User: What is the target, and where is the site?

Advisor: It is 8-oxo-dGTP diphosphatase, an enzyme that clears oxidized nucleotides. The site combines hydrophobic strand residues, flanking loops and several charged side chains.

User: Here is the target: MAMIKVTCGIIVNDEDKVFLCRRNPEKSMGGYWEFPGGKVEEGESYEECLKRELLEELDMDVRVKDHFITVQHDYGTFEIELIAFICHFQTSSFALMDHDRYEWVKVSNLLDKELAPADVPIWNSLIARVS
And the starting 94-residue minibinder: SSSSASRFREEAYKRALRGARKLLEEAEEMTEENRDDVLYELYMFYRAIDALIRRAEAEADPDDEEANREFVEKMNEAYEHAKRVVEEKAEEQQ

In silico complex, binder last:
Amino acid sequence: MAMIKVTCGIIVNDEDKVFLCRRNPEKSMGGYWEFPGGKVEEGESYEECLKRELLEELDMDVRVKDHFITVQHDYGTFEIELIAFICHFQTSSFALMDHDRYEWVKVSNLLDKELAPADVPIWNSLIARVS
Amino acid sequence: SSSSASRFREEAYKRALRGARKLLEEAEEMTEENRDDVLYELYMFYRAIDALIRRAEAEADPDDEEANREFVEKMNEAYEHAKRVVEEKAEEQQ
Repeated sequence: MAMIKVTCGIIVNDEDKVFLCRRNPEKSMGGYWEFPGGKVEEGESYEECLKRELLEELDMDVRVKDHFITVQHDYGTFEIELIAFICHFQTSSFALMDHDRYEWVKVSNLLDKELAPADVPIWNSLIARVS
Repeated sequence: SSSSASRFREEAYKRALRGARKLLEEAEEMTEENRDDVLYELYMFYRAIDALIRRAEAEADPDDEEANREFVEKMNEAYEHAKRVVEEKAEEQQ
């Protein structure tokens, strides 16, 4: 059984807002919001993966900080380990390669976006930590 | 409205069929080296299917119940078909 490791970034800016982006609805069956990231490749650390994926997808530079939560999803013949890190935002041109929208949101606000169901536990854990 | 919900379901299913076809093509070209990449794409396909189903359920009204159930069945069938083919090809790599 294969184990696929996927990282994502909980990217926080100087206003304590968290970055979410929407997968382009005209590509890859998009239209839902997510914490950006991607699959960890052989020989790559989680930090290297996050920095690479965020640069490729968003032209974004971050400082990768602490592990926040790992969510496991079992699909039978393979398993996904979704590993979320707190990241501090540095810069971005917001060149969107796979996404068509982004937004900085406050964790204290009710989320008015359709988040990928796989990412909901991450958001719920963020809410729990703030309250 | 029922026409807005019906249009959403029709468009979502067409996208699911395109996504499944693309994934099946990737499975046909699967190697030991890229096996995990294809499995990741299956995961990304599942994320999208799940999100579309939940959106359809959130927007359904009583008049749409049967149509929405049929939609959910068709979306799940597209996913399960792609999953079965990808799994078969992944097993051939071992």
How do they meet?

Advisor: Mainly through binder helix 2, helped by helices 1 and 3. All structures and outcomes here are computed, not measured. Each variant is compared with the incumbent, the best design so far.

User: What do D36→S and K83→L do?

Advisor: They give a predicted gain and make the new incumbent. In helix 2, position 36 trades packing on target I4 for a hydrogen bond to target K39. In helix 3, K83 packs on target Y75, whereas leucine only grazes Y75 and F78. Either edit could be responsible.

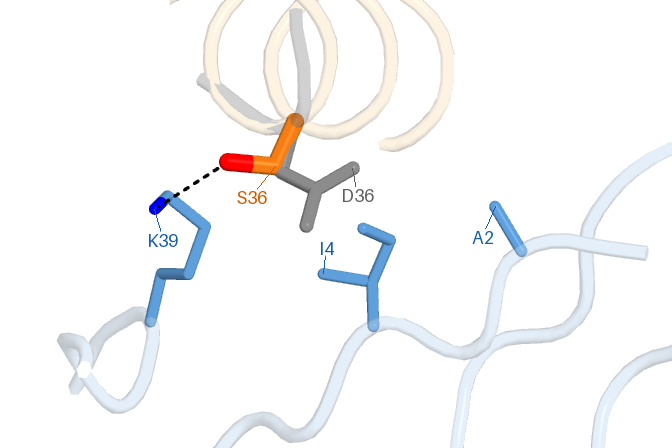
D36→S near target I4 and K39, with the old side chain gray, the new one orange and target residues blue. Only one of the repeated predictions is pictured each time, with dashes for its possible hydrogen bonds; the text goes by what most predictions agree on, which may be fewer bonds.

User: And R47→K with I49→L, both in helix 2?

Advisor: A predicted loss. Arginine forms salt bridges with target E34 and D119; lysine keeps only the first, perhaps because its smaller charged group cannot span both. Leucine also gives up isoleucine's packing on target M29.

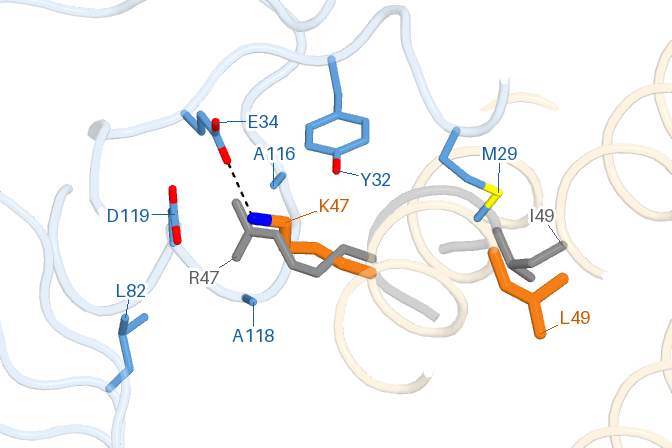
R47→K and I49→L with target M29, E34 and D119.

User: What about R47→K, E87→H and A90→L?

Advisor: This variant shows a predicted loss. Lysine again misses target D119. In helix 3, histidine keeps glutamate's packing on target T77 without the hydrogen bond, and L90 merely brushes T77.

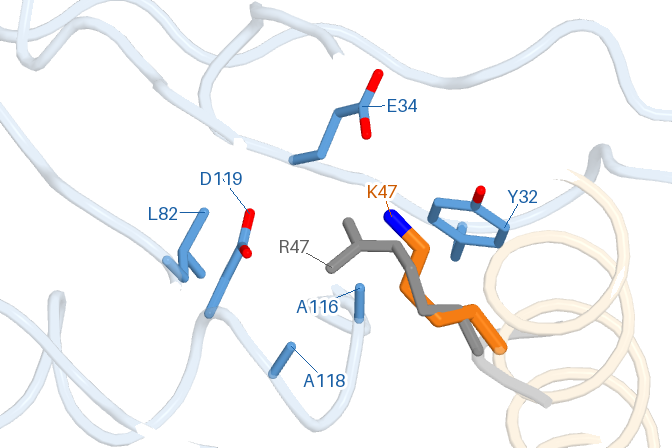
R47→K among target Y32, E34 and D119.

User: How do D37→K, Y79→H and E87→H fare?

Advisor: The predicted loss is large. Both helix 3 histidines make hydrogen bonds, to target Y75 and T77, but reversing the charge at 37 in helix 2 removes a salt bridge to target K39. The binder shifts, and its R47 loses target E34.

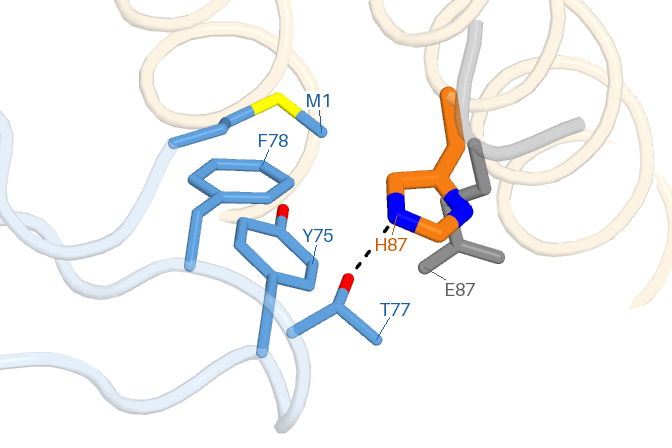
E87→H beside target Y75 and T77.

User: Suppose helix 2 takes D37→T, L39→F and Y43→M?

Advisor: That brings a large predicted loss, with no reliable placement of the binder. In the incumbent, D37 pairs with target K39, L39 packs on target I4 and F78, and Y43 on target Y75 and I80. Removing a charge while reshaping that hydrophobic fit may be too disruptive.

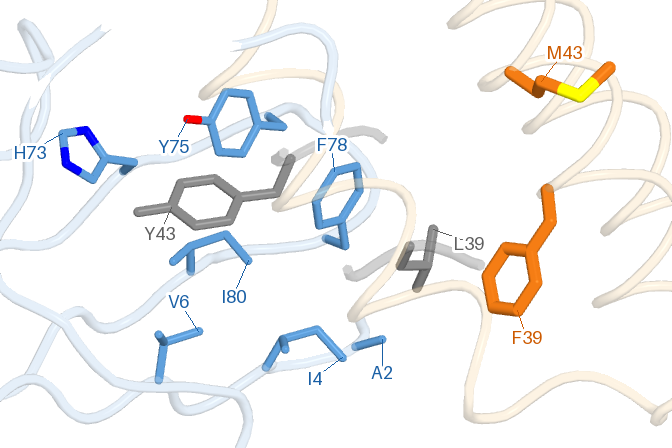
Y43→M and L39→F laid onto the incumbent's pose, near target I4, Y75, F78 and I80.

User: What happens with Y40→Q, F45→Y and R47→Y in that helix?

Advisor: A large predicted loss, and the docking is uncertain. The edits alter Y40's packing on target V6 and K39 and F45's on target M29, while uncharged tyrosine cannot replace R47's salt bridges.

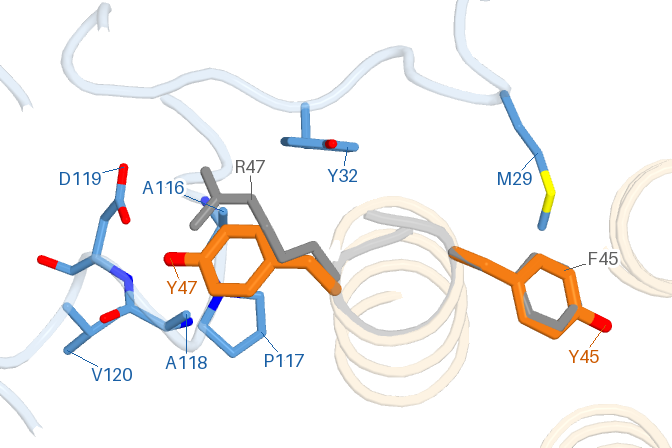
R47→Y and F45→Y laid onto the incumbent's pose, near target M29, Y32 and D119.

User: And S36→L, A48→I and A51→M, also in helix 2?

Advisor: Together they cause a large predicted loss. Leucine cannot keep serine's hydrogen bond to target K39. I48 adds target S28 to alanine's M29 contact, and M51 adds target P117 to Y32, but the binder shifts and its F45 and I49 leave M29. The added bulk probably crowds the interface.

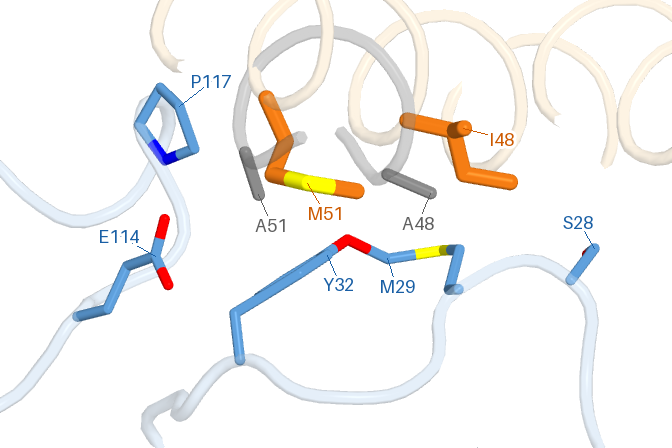
A51→M and A48→I with target S28, M29, Y32 and P117.

User: What of Y40→Q and Y43→D?

Advisor: The result is a large predicted loss, without a trustworthy pose. The tyrosines cover target V6, K39, Y75 and I80, a largely nonpolar surface that smaller polar groups presumably suit poorly.

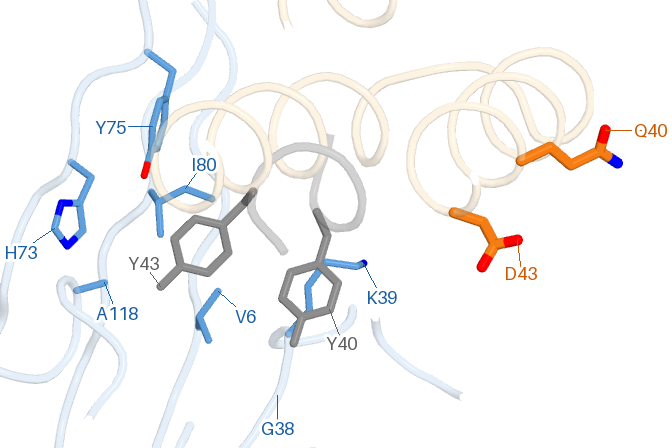
Y43→D and Y40→Q laid onto the incumbent's pose, near target V6, K39, Y75 and I80.

User: How about L39→A with R47→E?

Advisor: These produce a large predicted loss. Alanine keeps target I4 but no longer reaches F78. Glutamate, likely repelled by arginine's acidic partners, hydrogen-bonds to the backbone of target A118 in a shifted pose.

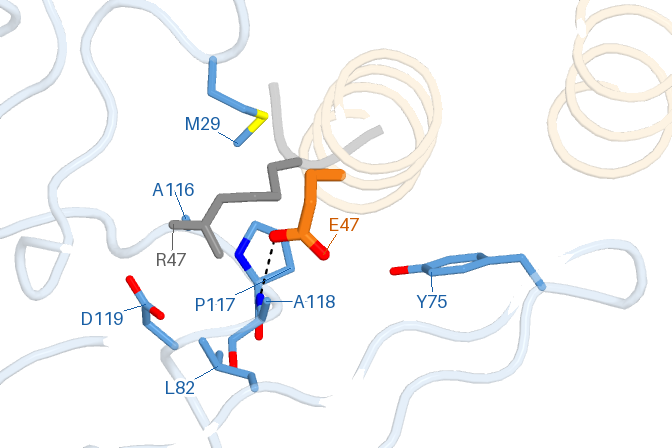
R47→E near target P117, A118 and D119.

User: What comes of R15→K, Y46→F and L52→Y?

Advisor: A predicted loss. In helix 1, lysine drops arginine's light contact with the target's P25 loop. In helix 2, F46 adds target F78 to its Y75 packing, and Y52 settles against target M29. Elsewhere, binder M44 leaves target R23 and binder E87 leaves target T77, which may outweigh the additions.

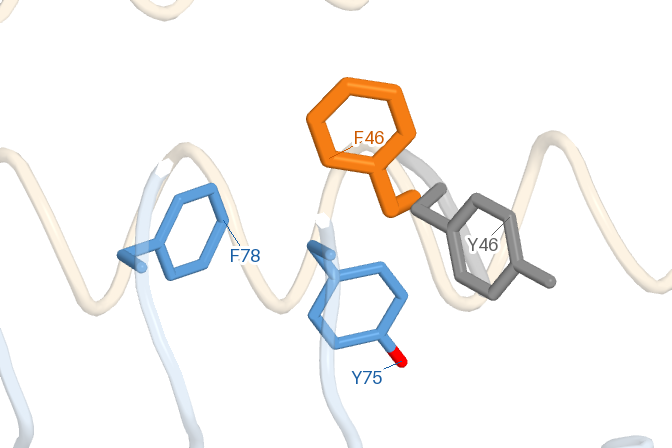
Y46→F beside target Y75 and F78.

User: And M44→W with A48→W in helix 2?

Advisor: The pair yields a large predicted loss and no dependable pose. M44 rests on target R23 and A48 on target M29, where two tryptophans probably lack room.

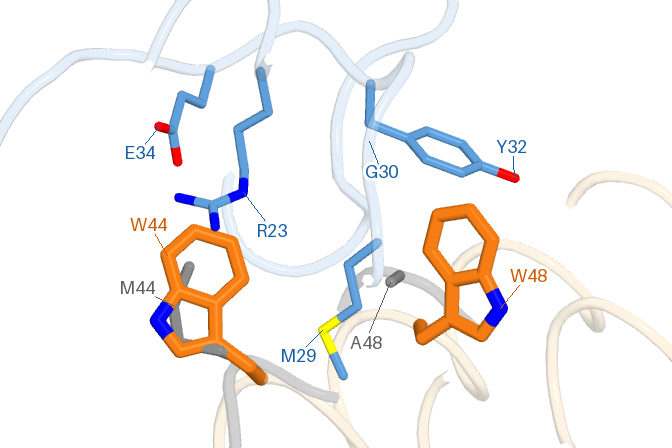
M44→W and A48→W near target R23 and M29.

User: What do F45→Y and R55→L do in the same helix?

Advisor: They lead to a large predicted loss, leaving the placement unresolved. Tyrosine adds a hydroxyl where F45 meets nonpolar target M29, and leucine replaces an arginine that packs on acidic target E114. Either might be costly.

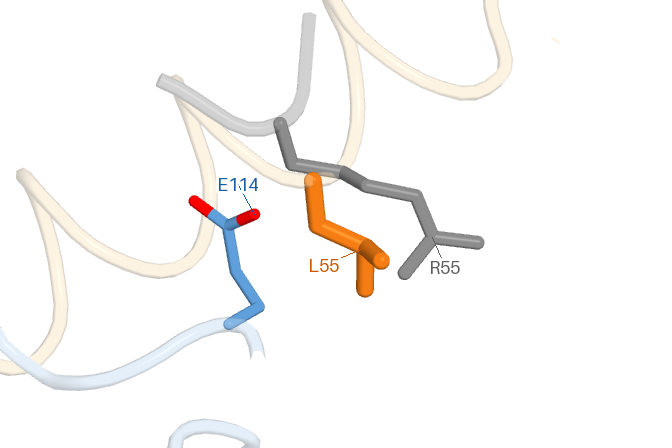
R55→L with target E114.

User: What about I49→L with R55→F?

Advisor: Here the predicted loss is large, and no convincing pose emerges. I49's fit against target M29 is altered, and the positive charge beside target E114 disappears. Both R55 replacements accompany an unresolved pose, suggesting that arginine matters, though neither comes alone.

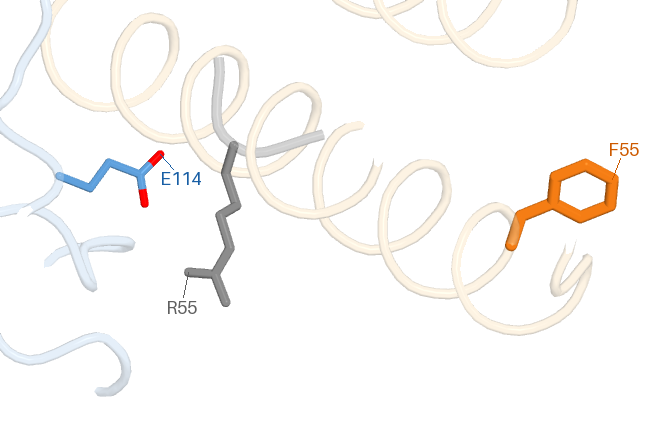
R55→F laid onto the incumbent's pose, beside target E114.

User: How do G19→A, A48→G and E87→H fare?

Advisor: They bring a predicted gain, and this variant becomes the incumbent. A19 in helix 1 newly packs on target M29, while G48 eases off it. H87 packs on target T77 without glutamate's hydrogen bond. Binder R15 gains a hydrogen bond to target S28's backbone, and binder L83 packs on target F78. The M29 loop may sit more snugly, but no edit earns the credit alone.

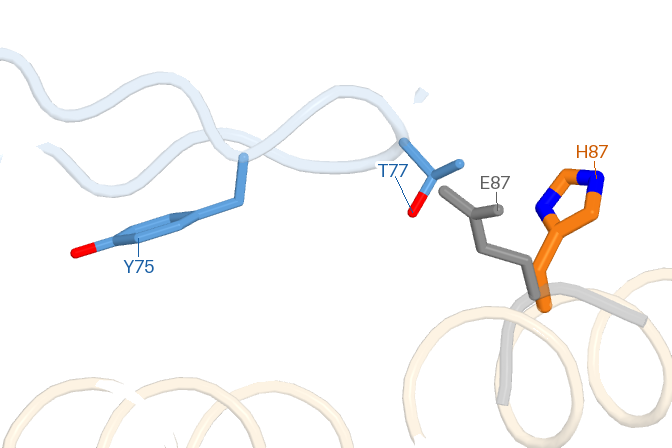
E87→H with target Y75 and T77.

User: What happens with M44→R, R47→K and A58→R in helix 2?

Advisor: A large predicted loss follows. R44 replaces packing on target R23 with a likely repulsive positive charge, and K47 misses target D119. R58 gains a salt bridge to target E114, but binder R55 loses its own.

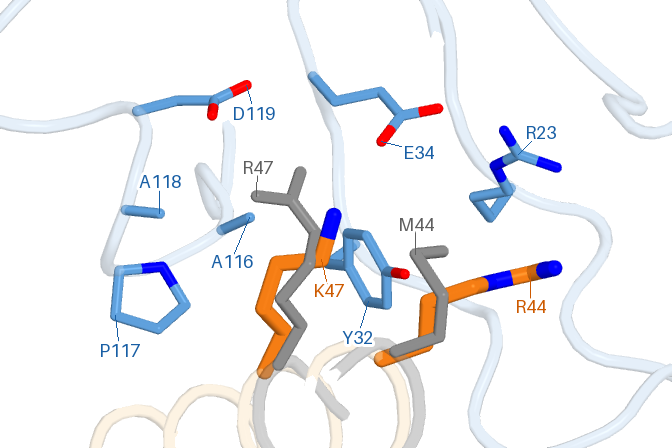
R47→K and M44→R near target R23, E34 and D119.

User: And R47→K, E57→Q and V86→I?

Advisor: It is a predicted loss. Positions 57 in helix 2 and 86 in helix 3 have no lasting target contact before or after, so suspicion falls on lysine losing target D119. Binder R55's salt bridge to target E114 also goes.

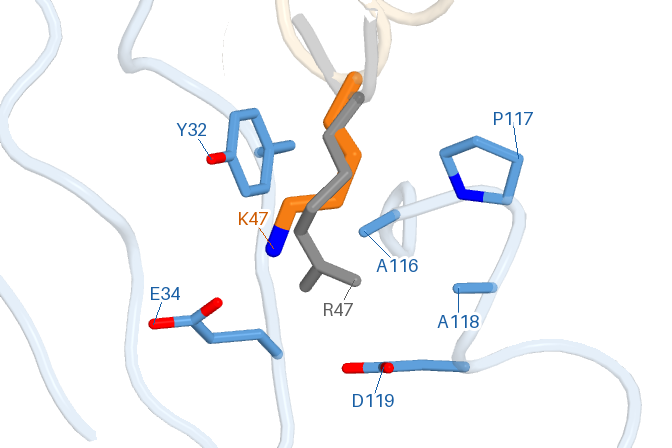
R47→K with target Y32, E34 and D119.

User: What of M44→R, Y46→D and R47→K?

Advisor: These give a large predicted loss. D46 keeps contact with target Y75 and adds a hydrogen bond, but R44 faces target R23's like charge and K47 lacks target D119. The binder shifts, and its R15 loses its hydrogen bonds to the target backbone.

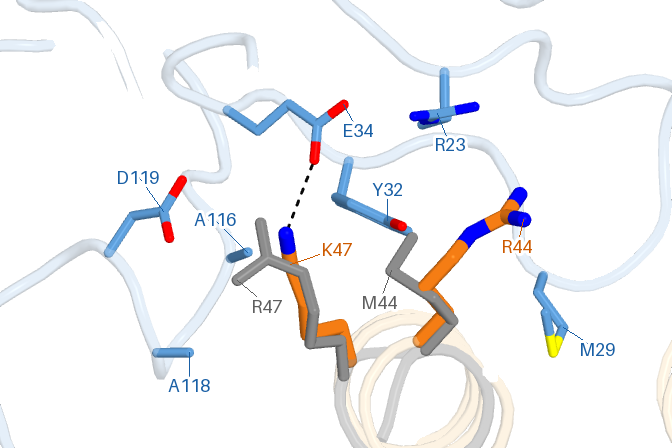
R47→K and M44→R among target R23, E34 and D119.

User: Which design comes out best?

Advisor: The incumbent carrying G19→A, D36→S, A48→G, K83→L and E87→H, a predicted gain over the start with a confidently modelled interface.

Its sequence is: SSSSASRFREEAYKRALRAARKLLEEAEEMTEENRSDVLYELYMFYRGIDALIRRAEAEADPDDEEANREFVEKMNEAYEHALRVVHEKAEEQQ

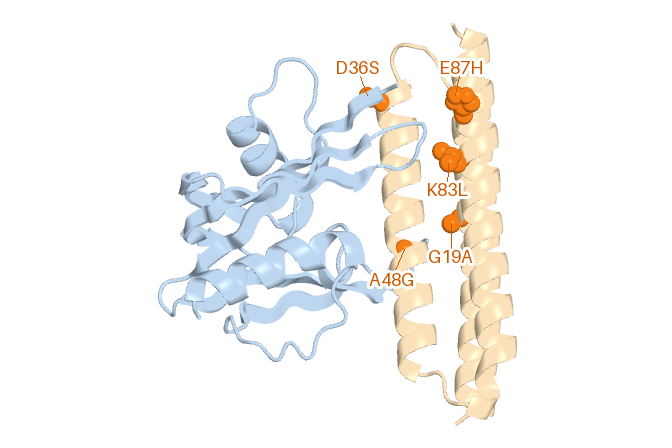
The whole final complex, with the target pale blue, the binder pale orange and side chains that differ from the start as orange spheres.

User: What does this target want from a binder?

Advisor: The predictions favor arginine at binder 47, spanning target E34 and D119, arginine at 55 beside target E114, and aspartate at 37 for target K39. They favor hydrophobic or aromatic side chains at 39, 40, 42, 43 and 46 over target I4, V6, Y75, F78 and I80. Around target M29, they favor binder F45 and I49 with small residues at 19 and 48, while binder R15 holds that loop's backbone.

They disfavor bulk at binder 48, positive charge at 44, polar replacements for Y40, and even lysine at 47. Because the edits come in groups, each preference is an inference.